Researcher: A tryptophan lies among phenylalanines and cysteines at this site on a winged helix-turn-helix domain-containing protein from Pseudomonas.

Target: MFVESSFHNDFFEETDGEVESGFYYFDNFCFGAKRKMLFFNGETVELGSRASHLLLILLKGCGKVQLKKNLLKAVWGTVVVEECNLRAQIYQIRRALSKGKNQRDILTVPGYGYMFVGSVWVCDCFS

Starting nanobody, numbered sequentially: EVQLVESGGGLVQAGGSLRLSCVASGIGAGLYNVAWYRQPPGNERDWVATIAGGRTRYADSVKGRFTVSRDNAKNTLYLQMNSLEPEDTATYYCWDPEKIIWGQGTLVTVSS

Predicted complex (target, then binder):
Amino acid sequence: MFVESSFHNDFFEETDGEVESGFYYFDNFCFGAKRKMLFFNGETVELGSRASHLLLILLKGCGKVQLKKNLLKAVWGTVVVEECNLRAQIYQIRRALSKGKNQRDILTVPGYGYMFVGSVWVCDCFS
Amino acid sequence: EVQLVESGGGLVQAGGSLRLSCVASGIGAGLYNVAWYRQPPGNERDWVATIAGGRTRYADSVKGRFTVSRDNAKNTLYLQMNSLEPEDTATYYCWDPEKIIWGQGTLVTVSS
Repeated sequence: MFVESSFHNDFFEETDGEVESGFYYFDNFCFGAKRKMLFFNGETVELGSRASHLLLILLKGCGKVQLKKNLLKAVWGTVVVEECNLRAQIYQIRRALSKGKNQRDILTVPGYGYMFVGSVWVCDCFS
Repeated sequence: EVQLVESGGGLVQAGGSLRLSCVASGIGAGLYNVAWYRQPPGNERDWVATIAGGRTRYADSVKGRFTVSRDNAKNTLYLQMNSLEPEDTATYYCWDPEKIIWGQGTLVTVSS
């Protein structure tokens, strides 16, 4: 997993030793970016690793359409998968978010992709 | 191991004030991103306020009445509660999402 040549001891880039660790708050949910864990009123809500990664991307781009091809590349990388895999992960996210009162947190934008809608408050661990 | 301990709860008349404390102890006990929740008797836990990264957010039901603050030197989070109403009666908990830990809670009872 770790790429050594980009990360040798002189890895004192601003991001070395920093993992994105912000928290996204929306509707009584809290999503921790570092562990990709979702909480509702402080209790863990189960979400698979692919779905958690996808949710992070959607929250980071809240209010903007995330194109299907970009989501596929971001979550699956070089692994080629069909769009049904993306739809399955979106379904898992929607099911997890059904605990909240806003049942349209993730909008399907036909022909394009998906968008997280609603008010999201982001807290960066470095602010 | 890190522990959170709430204190400061009690019985107060409507219109009154209380200040709750949440103290973190143990190795690695910094309180950076912490929230207050409350659980009214017989009801589910509900969000009250969050302090994270020097910013604060409040539930609509407490906005203008409650204030969260933090004393990093004492590893202590405070919840100042003013203009208390009977519906504020609940057990109040602090929660650290980074460490995924809860305190044991402190009971606030607001009498009319």

Modeller: All the structures and binding outcomes here are computed, not measured.

Researcher: Take arginine 57 to glutamate, tryptophan 95 to glutamate and isoleucine 100 to valine. Arg57 touches target Trp121; the other two cover target Cys30, Met37, Phe39 and Gly42. Will binding suffer?

Modeller: Yes, severely, by prediction, and no reliable pose emerges. Putting charge on a hydrophobic patch may contribute, but no change is isolated.

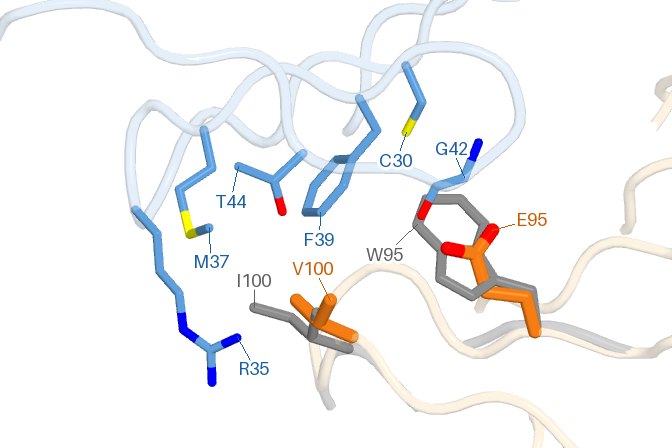
Changes at 95 and 100, overlaid on the earlier pose near target Met37 and Phe39, with old side chains gray, new orange and target residues blue. Dashes in these pictures mark polar contacts in a single prediction; only those that persist from model to model count as bonds in the text.

Researcher: Is glycine 30 to asparagine, at a CDR1 position without steady target contact, better, worse or the same?

Modeller: Predicted better, so it becomes the incumbent. Asn30 makes no steady contact either, leaving the gain unexplained.

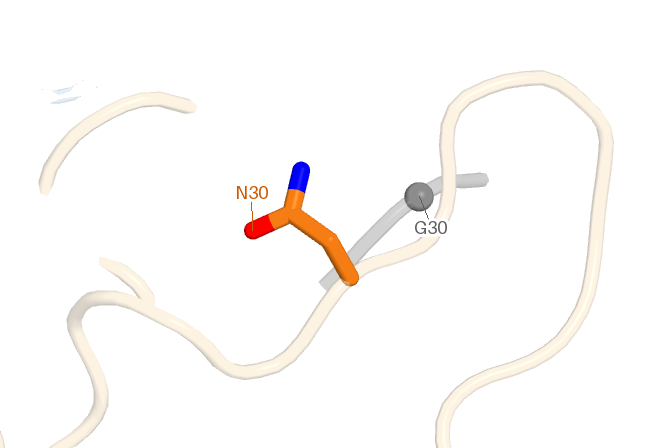
Glycine 30 to asparagine, with no target residue close enough to draw.

Researcher: What about arginine 55 to glutamate, proline 97 to valine and leucine replacing isoleucine 100? The originals touch target Trp121, Phe23 with Cys30, and Met37 with Phe39, respectively.

Modeller: They likely enhance binding, and all carry forward. Glu55 hydrogen-bonds to Trp121, Val97 keeps Phe23 and Leu100 keeps Phe39. Binder Asn30, Asn33 and Glu98 also engage the target's tail at Asp124 and Phe126, which may explain the shared gain.

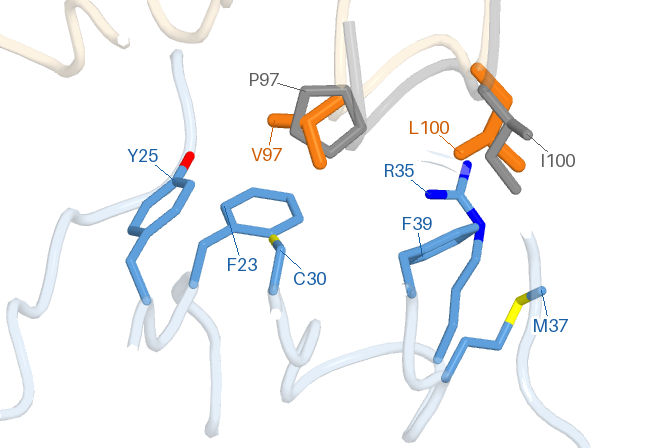
Changes at 97 and 100 near target Phe23, Met37 and Phe39.

Researcher: Val97, in CDR3, rests on target Phe23. Does valine 97 to alanine hurt?

Modeller: No, it should help, and it stays. Alanine still reaches Phe23, while binder Asn33 hydrogen-bonds to target Tyr25 and Trp95 regains target Cys30. A smaller side chain probably lets its neighbours settle.

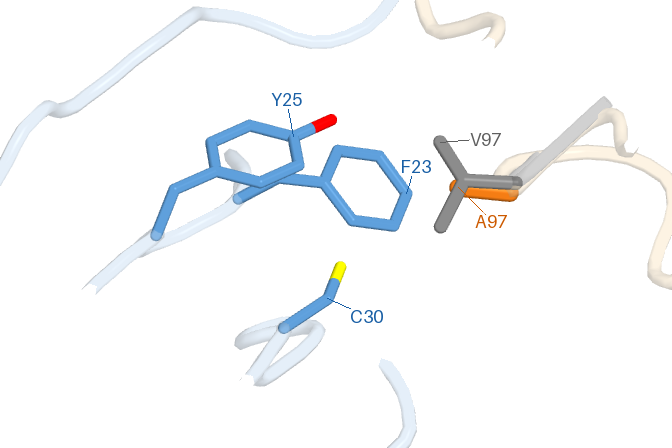
Valine 97 to alanine beside target Phe23, Tyr25 and Cys30.

Researcher: How do arginine 57 to leucine and alanine 97 to proline compare? These positions contact target Trp121 and Phe23.

Modeller: Far worse in the prediction. Both contacts survive and Pro97 adds target Cys30, but CDR1 loses several tail contacts. Either change could be responsible.

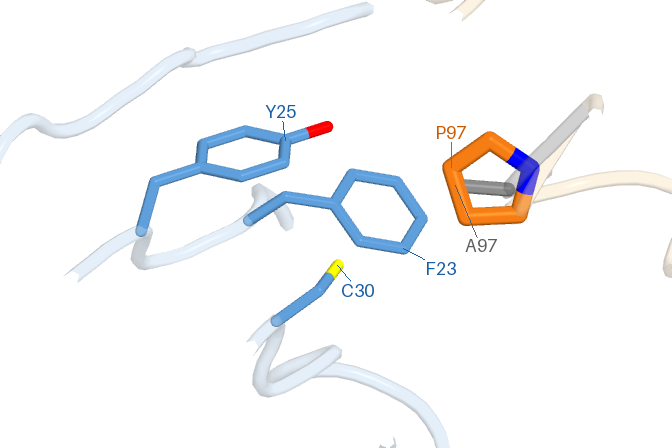
Alanine 97 to proline beside target Phe23 and Cys30.

Researcher: What do glutamate 55 to glutamine and leucine 100 to isoleucine do? Glu55 hydrogen-bonds to target Trp121; Leu100 meets target Arg35 and Phe39.

Modeller: They likely strengthen binding, giving a new incumbent. Gln55 moves to target Phe2, Ile100 adds target Met37, and Trp95 hydrogen-bonds to target Gly42's backbone. Isoleucine's branching may fit better, though the changes aren't separated.

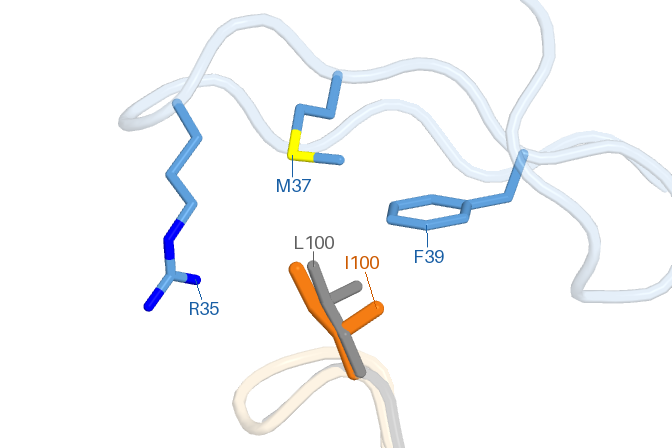
Leucine 100 to isoleucine near target Arg35, Met37 and Phe39, with the old binder overlaid on the new pose.

Researcher: Asn30 now touches target Phe126, and Ala97 target Phe23. Are asparagine 30 to glycine and alanine 97 to isoleucine harmful?

Modeller: Yes, the predicted loss is large. Gly30 leaves Phe126, and Ile97 spreads onto target Cys30 and Phe39 as Trp95 loses Cys30. Crowding is plausible, but so is missing the asparagine.

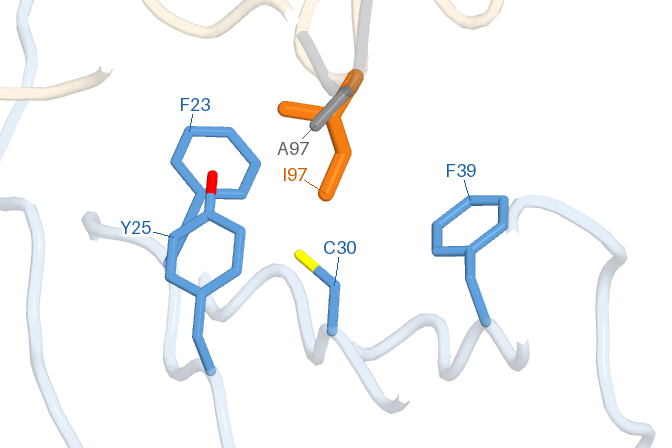
Alanine 97 to isoleucine among target Phe23, Cys30 and Phe39.

Researcher: Glu98 lies against target Phe23, Cys125 and Phe126, hydrogen-bonding to Phe126's backbone. How does glutamate 98 to aspartate rank?

Modeller: Predicted much worse. Asp98 keeps Phe23 and makes a backbone hydrogen bond to target Arg35, but loses the tail. The charge is unchanged, so reach probably matters.

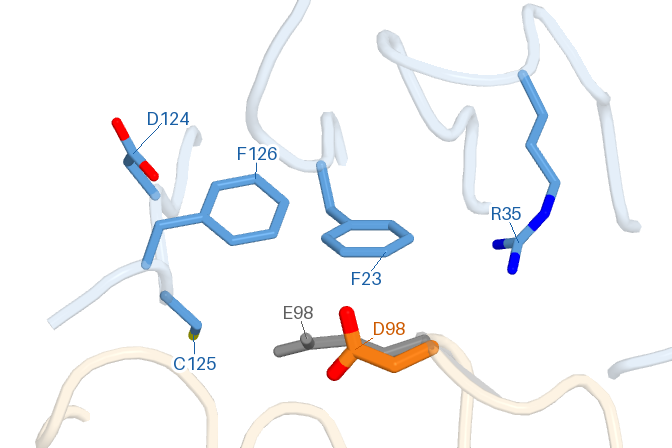
Glutamate 98 to aspartate near target Phe23, Arg35 and Phe126.

Researcher: What would tryptophan 95 to histidine do? Trp95 covers target Cys30, Phe39 and Gly42.

Modeller: Likely diminish binding greatly. His95 loses Cys30 and the hydrogen bond to Gly42, and CDR1 sheds tail contacts. The smaller, more polar ring probably covers this patch poorly.

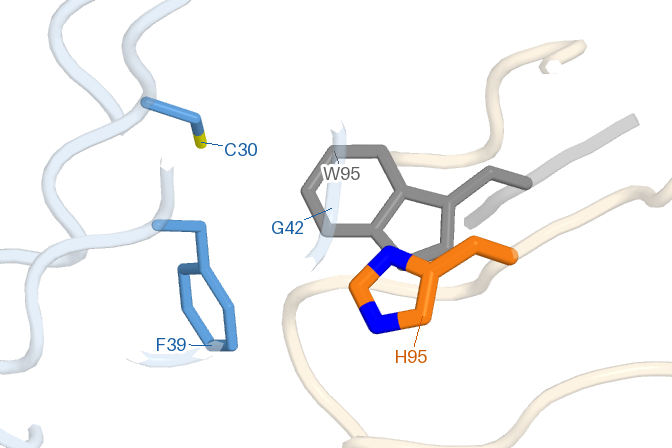
Tryptophan 95 to histidine beside target Cys30, Phe39 and Gly42.

Researcher: Does glutamate 98 to glycine, at that contact with target Phe23 and the tail, weaken the interaction?

Modeller: Yes, sharply, in the model. Only a backbone hydrogen bond to target Arg35 is left there. As with aspartate, losing reach seems to loosen the tail from CDR1 too.

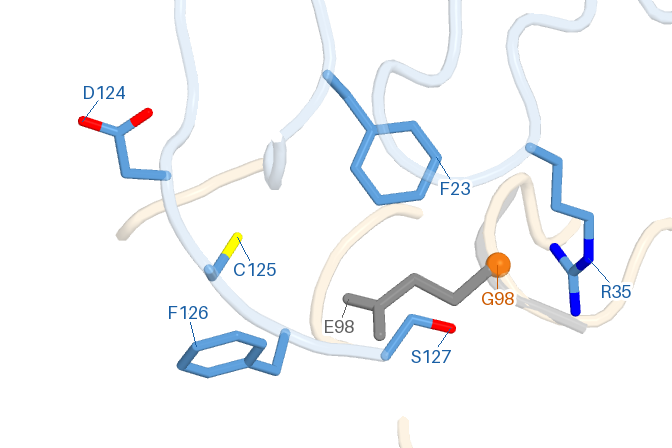
Glutamate 98 to glycine near target Arg35, Cys125 and Phe126.

Researcher: Where do arginine 57 to phenylalanine and isoleucine 100 to valine stand? Arg57 contacts target Trp121; Ile100 spans target Arg35, Met37 and Phe39.

Modeller: Far below the incumbent, as predicted binders go. Phe57 keeps Trp121, but Val100 holds only Phe39. Valine may be too short, though either change could contribute.

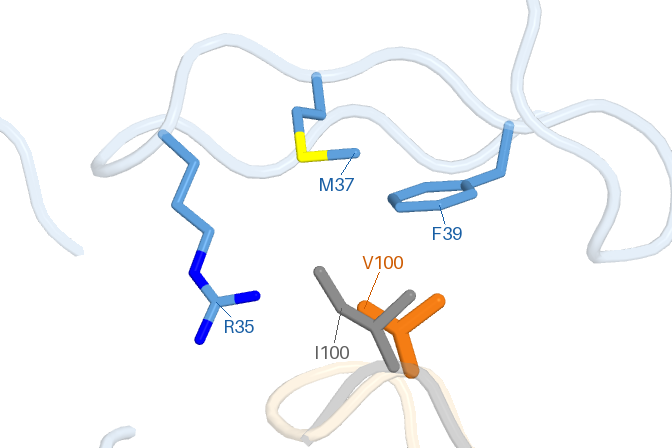
Isoleucine 100 to valine beside target Arg35, Met37 and Phe39.

Researcher: What follows from alanine 52 to isoleucine and glycine 54 to phenylalanine, in CDR2? Ala52 meets target Tyr25, Trp121 and Cys123; Gly54 has no steady partner.

Modeller: Much weaker expected binding, without a trustworthy pose. The loop may lack room for the added bulk.

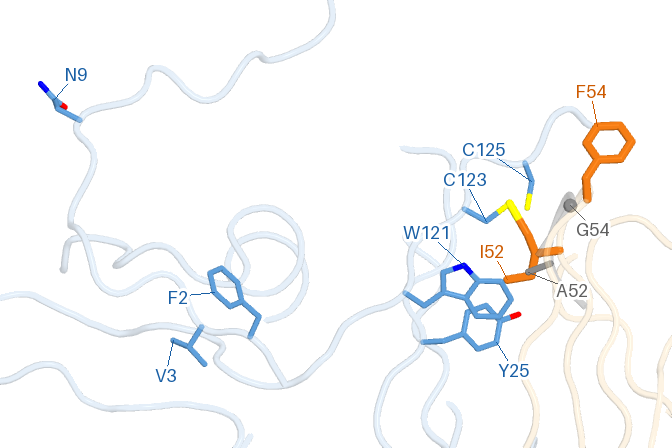
Changes at 52 and 54 near target Phe2, Tyr25 and Trp121.

Researcher: Do tyrosine 32 to phenylalanine and threonine 50 to valine cost anything? Tyr32 touches target Cys123, Cys125 and Phe126; Thr50 touches target Tyr25 and Trp121.

Modeller: Yes, a great deal, by prediction. Val50 keeps its partners, while Phe32 retains only Cys125. Each change removes a hydroxyl, and either might matter.

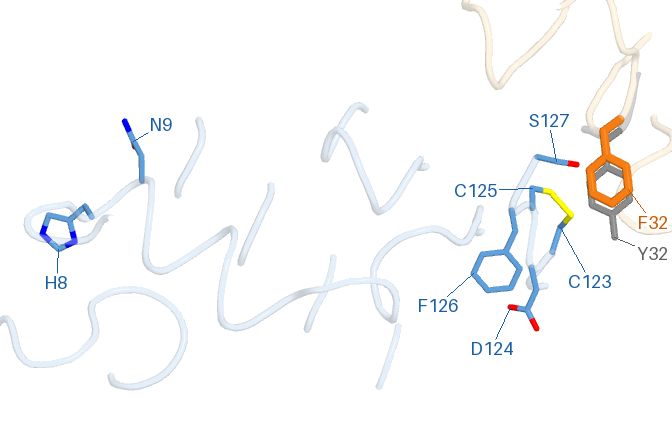
Tyrosine 32 to phenylalanine near target Cys123, Cys125 and Phe126.

Researcher: Are tyrosine 32 to valine and alanine 97 to methionine, facing the target's tail and Phe23 respectively, better or worse?

Modeller: Predicted far worse, with the pose unresolved. Losing the ring at 32 or overfilling 97 could explain it.

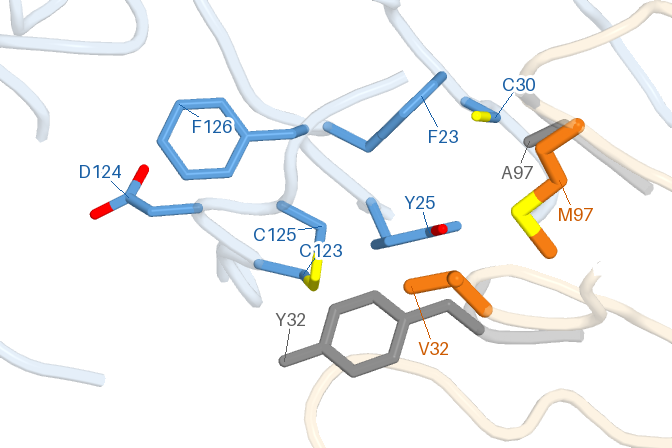
Changes at 32 and 97 near target Phe23, Cys125 and Phe126.

Researcher: What should glycine 53 to phenylalanine and arginine 57 to proline do? Gly53 grazes target Cys123, and Arg57 rests on target Trp121.

Modeller: Likely reduce binding sharply. Pro57 keeps Trp121 and Phe53 reaches target Phe11 and Val122, but the binder shifts and Asn33 loses both hydrogen bonds. The new contacts apparently don't compensate.

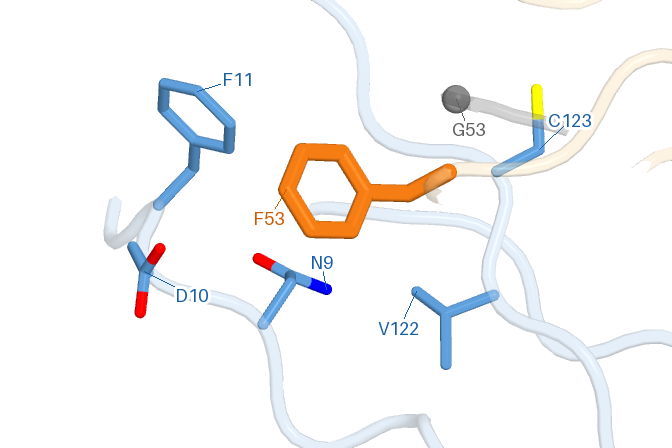
Glycine 53 to phenylalanine near target Phe11, Val122 and Cys123.

Researcher: Would alanine 52 to tryptophan, against target Tyr25, Trp121 and Cys123, hurt?

Modeller: Yes, it is expected to hurt badly, and no dependable pose forms. This lone change suggests that space there is tight.

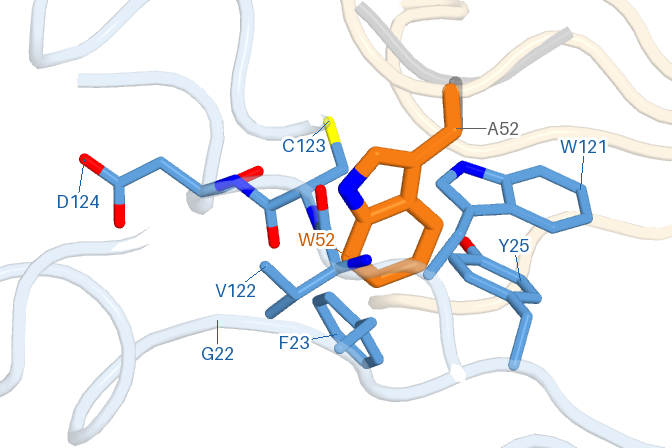
Alanine 52 to tryptophan, overlaid on the earlier pose near target Tyr25, Trp121 and Cys123.

Researcher: Which design leads overall?

Modeller: The one carrying glycine 30 to asparagine, arginine 55 to glutamine and proline 97 to alanine. It has a confident modelled interface and is predicted to bind far better than the start.

Final nanobody: EVQLVESGGGLVQAGGSLRLSCVASGIGANLYNVAWYRQPPGNERDWVATIAGGQTRYADSVKGRFTVSRDNAKNTLYLQMNSLEPEDTATYYCWDAEKIIWGQGTLVTVSS

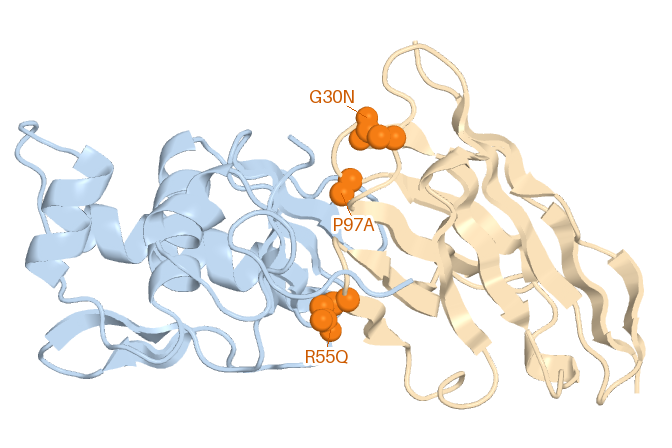
The final complex, target pale blue and binder pale orange, with side chains differing from the start as orange spheres.

Researcher: What does this target want?

Modeller: The predictions favor a large aromatic, Trp95, over target Cys30 and Phe39, with hydrophobic Ile100 alongside. They favor small alanines at 97, against target Phe23, and at 52, beside target Tyr25 and Trp121. The target's tail is held by Glu98's long side chain together with binder Asn30, Tyr32 and Asn33, while framework Tyr37, Arg45 and Trp102 meet the target loop around Asn41.

They disfavor shortening 98, shrinking 95, and adding bulk at 52 or probably 97. Arg57 and Tyr32 look worth keeping, though neither was changed alone. Avoid trading the tail contacts for extra packing elsewhere: every lower-ranked variant with a usable pose loses Asn33's hydrogen bond to target Asp124.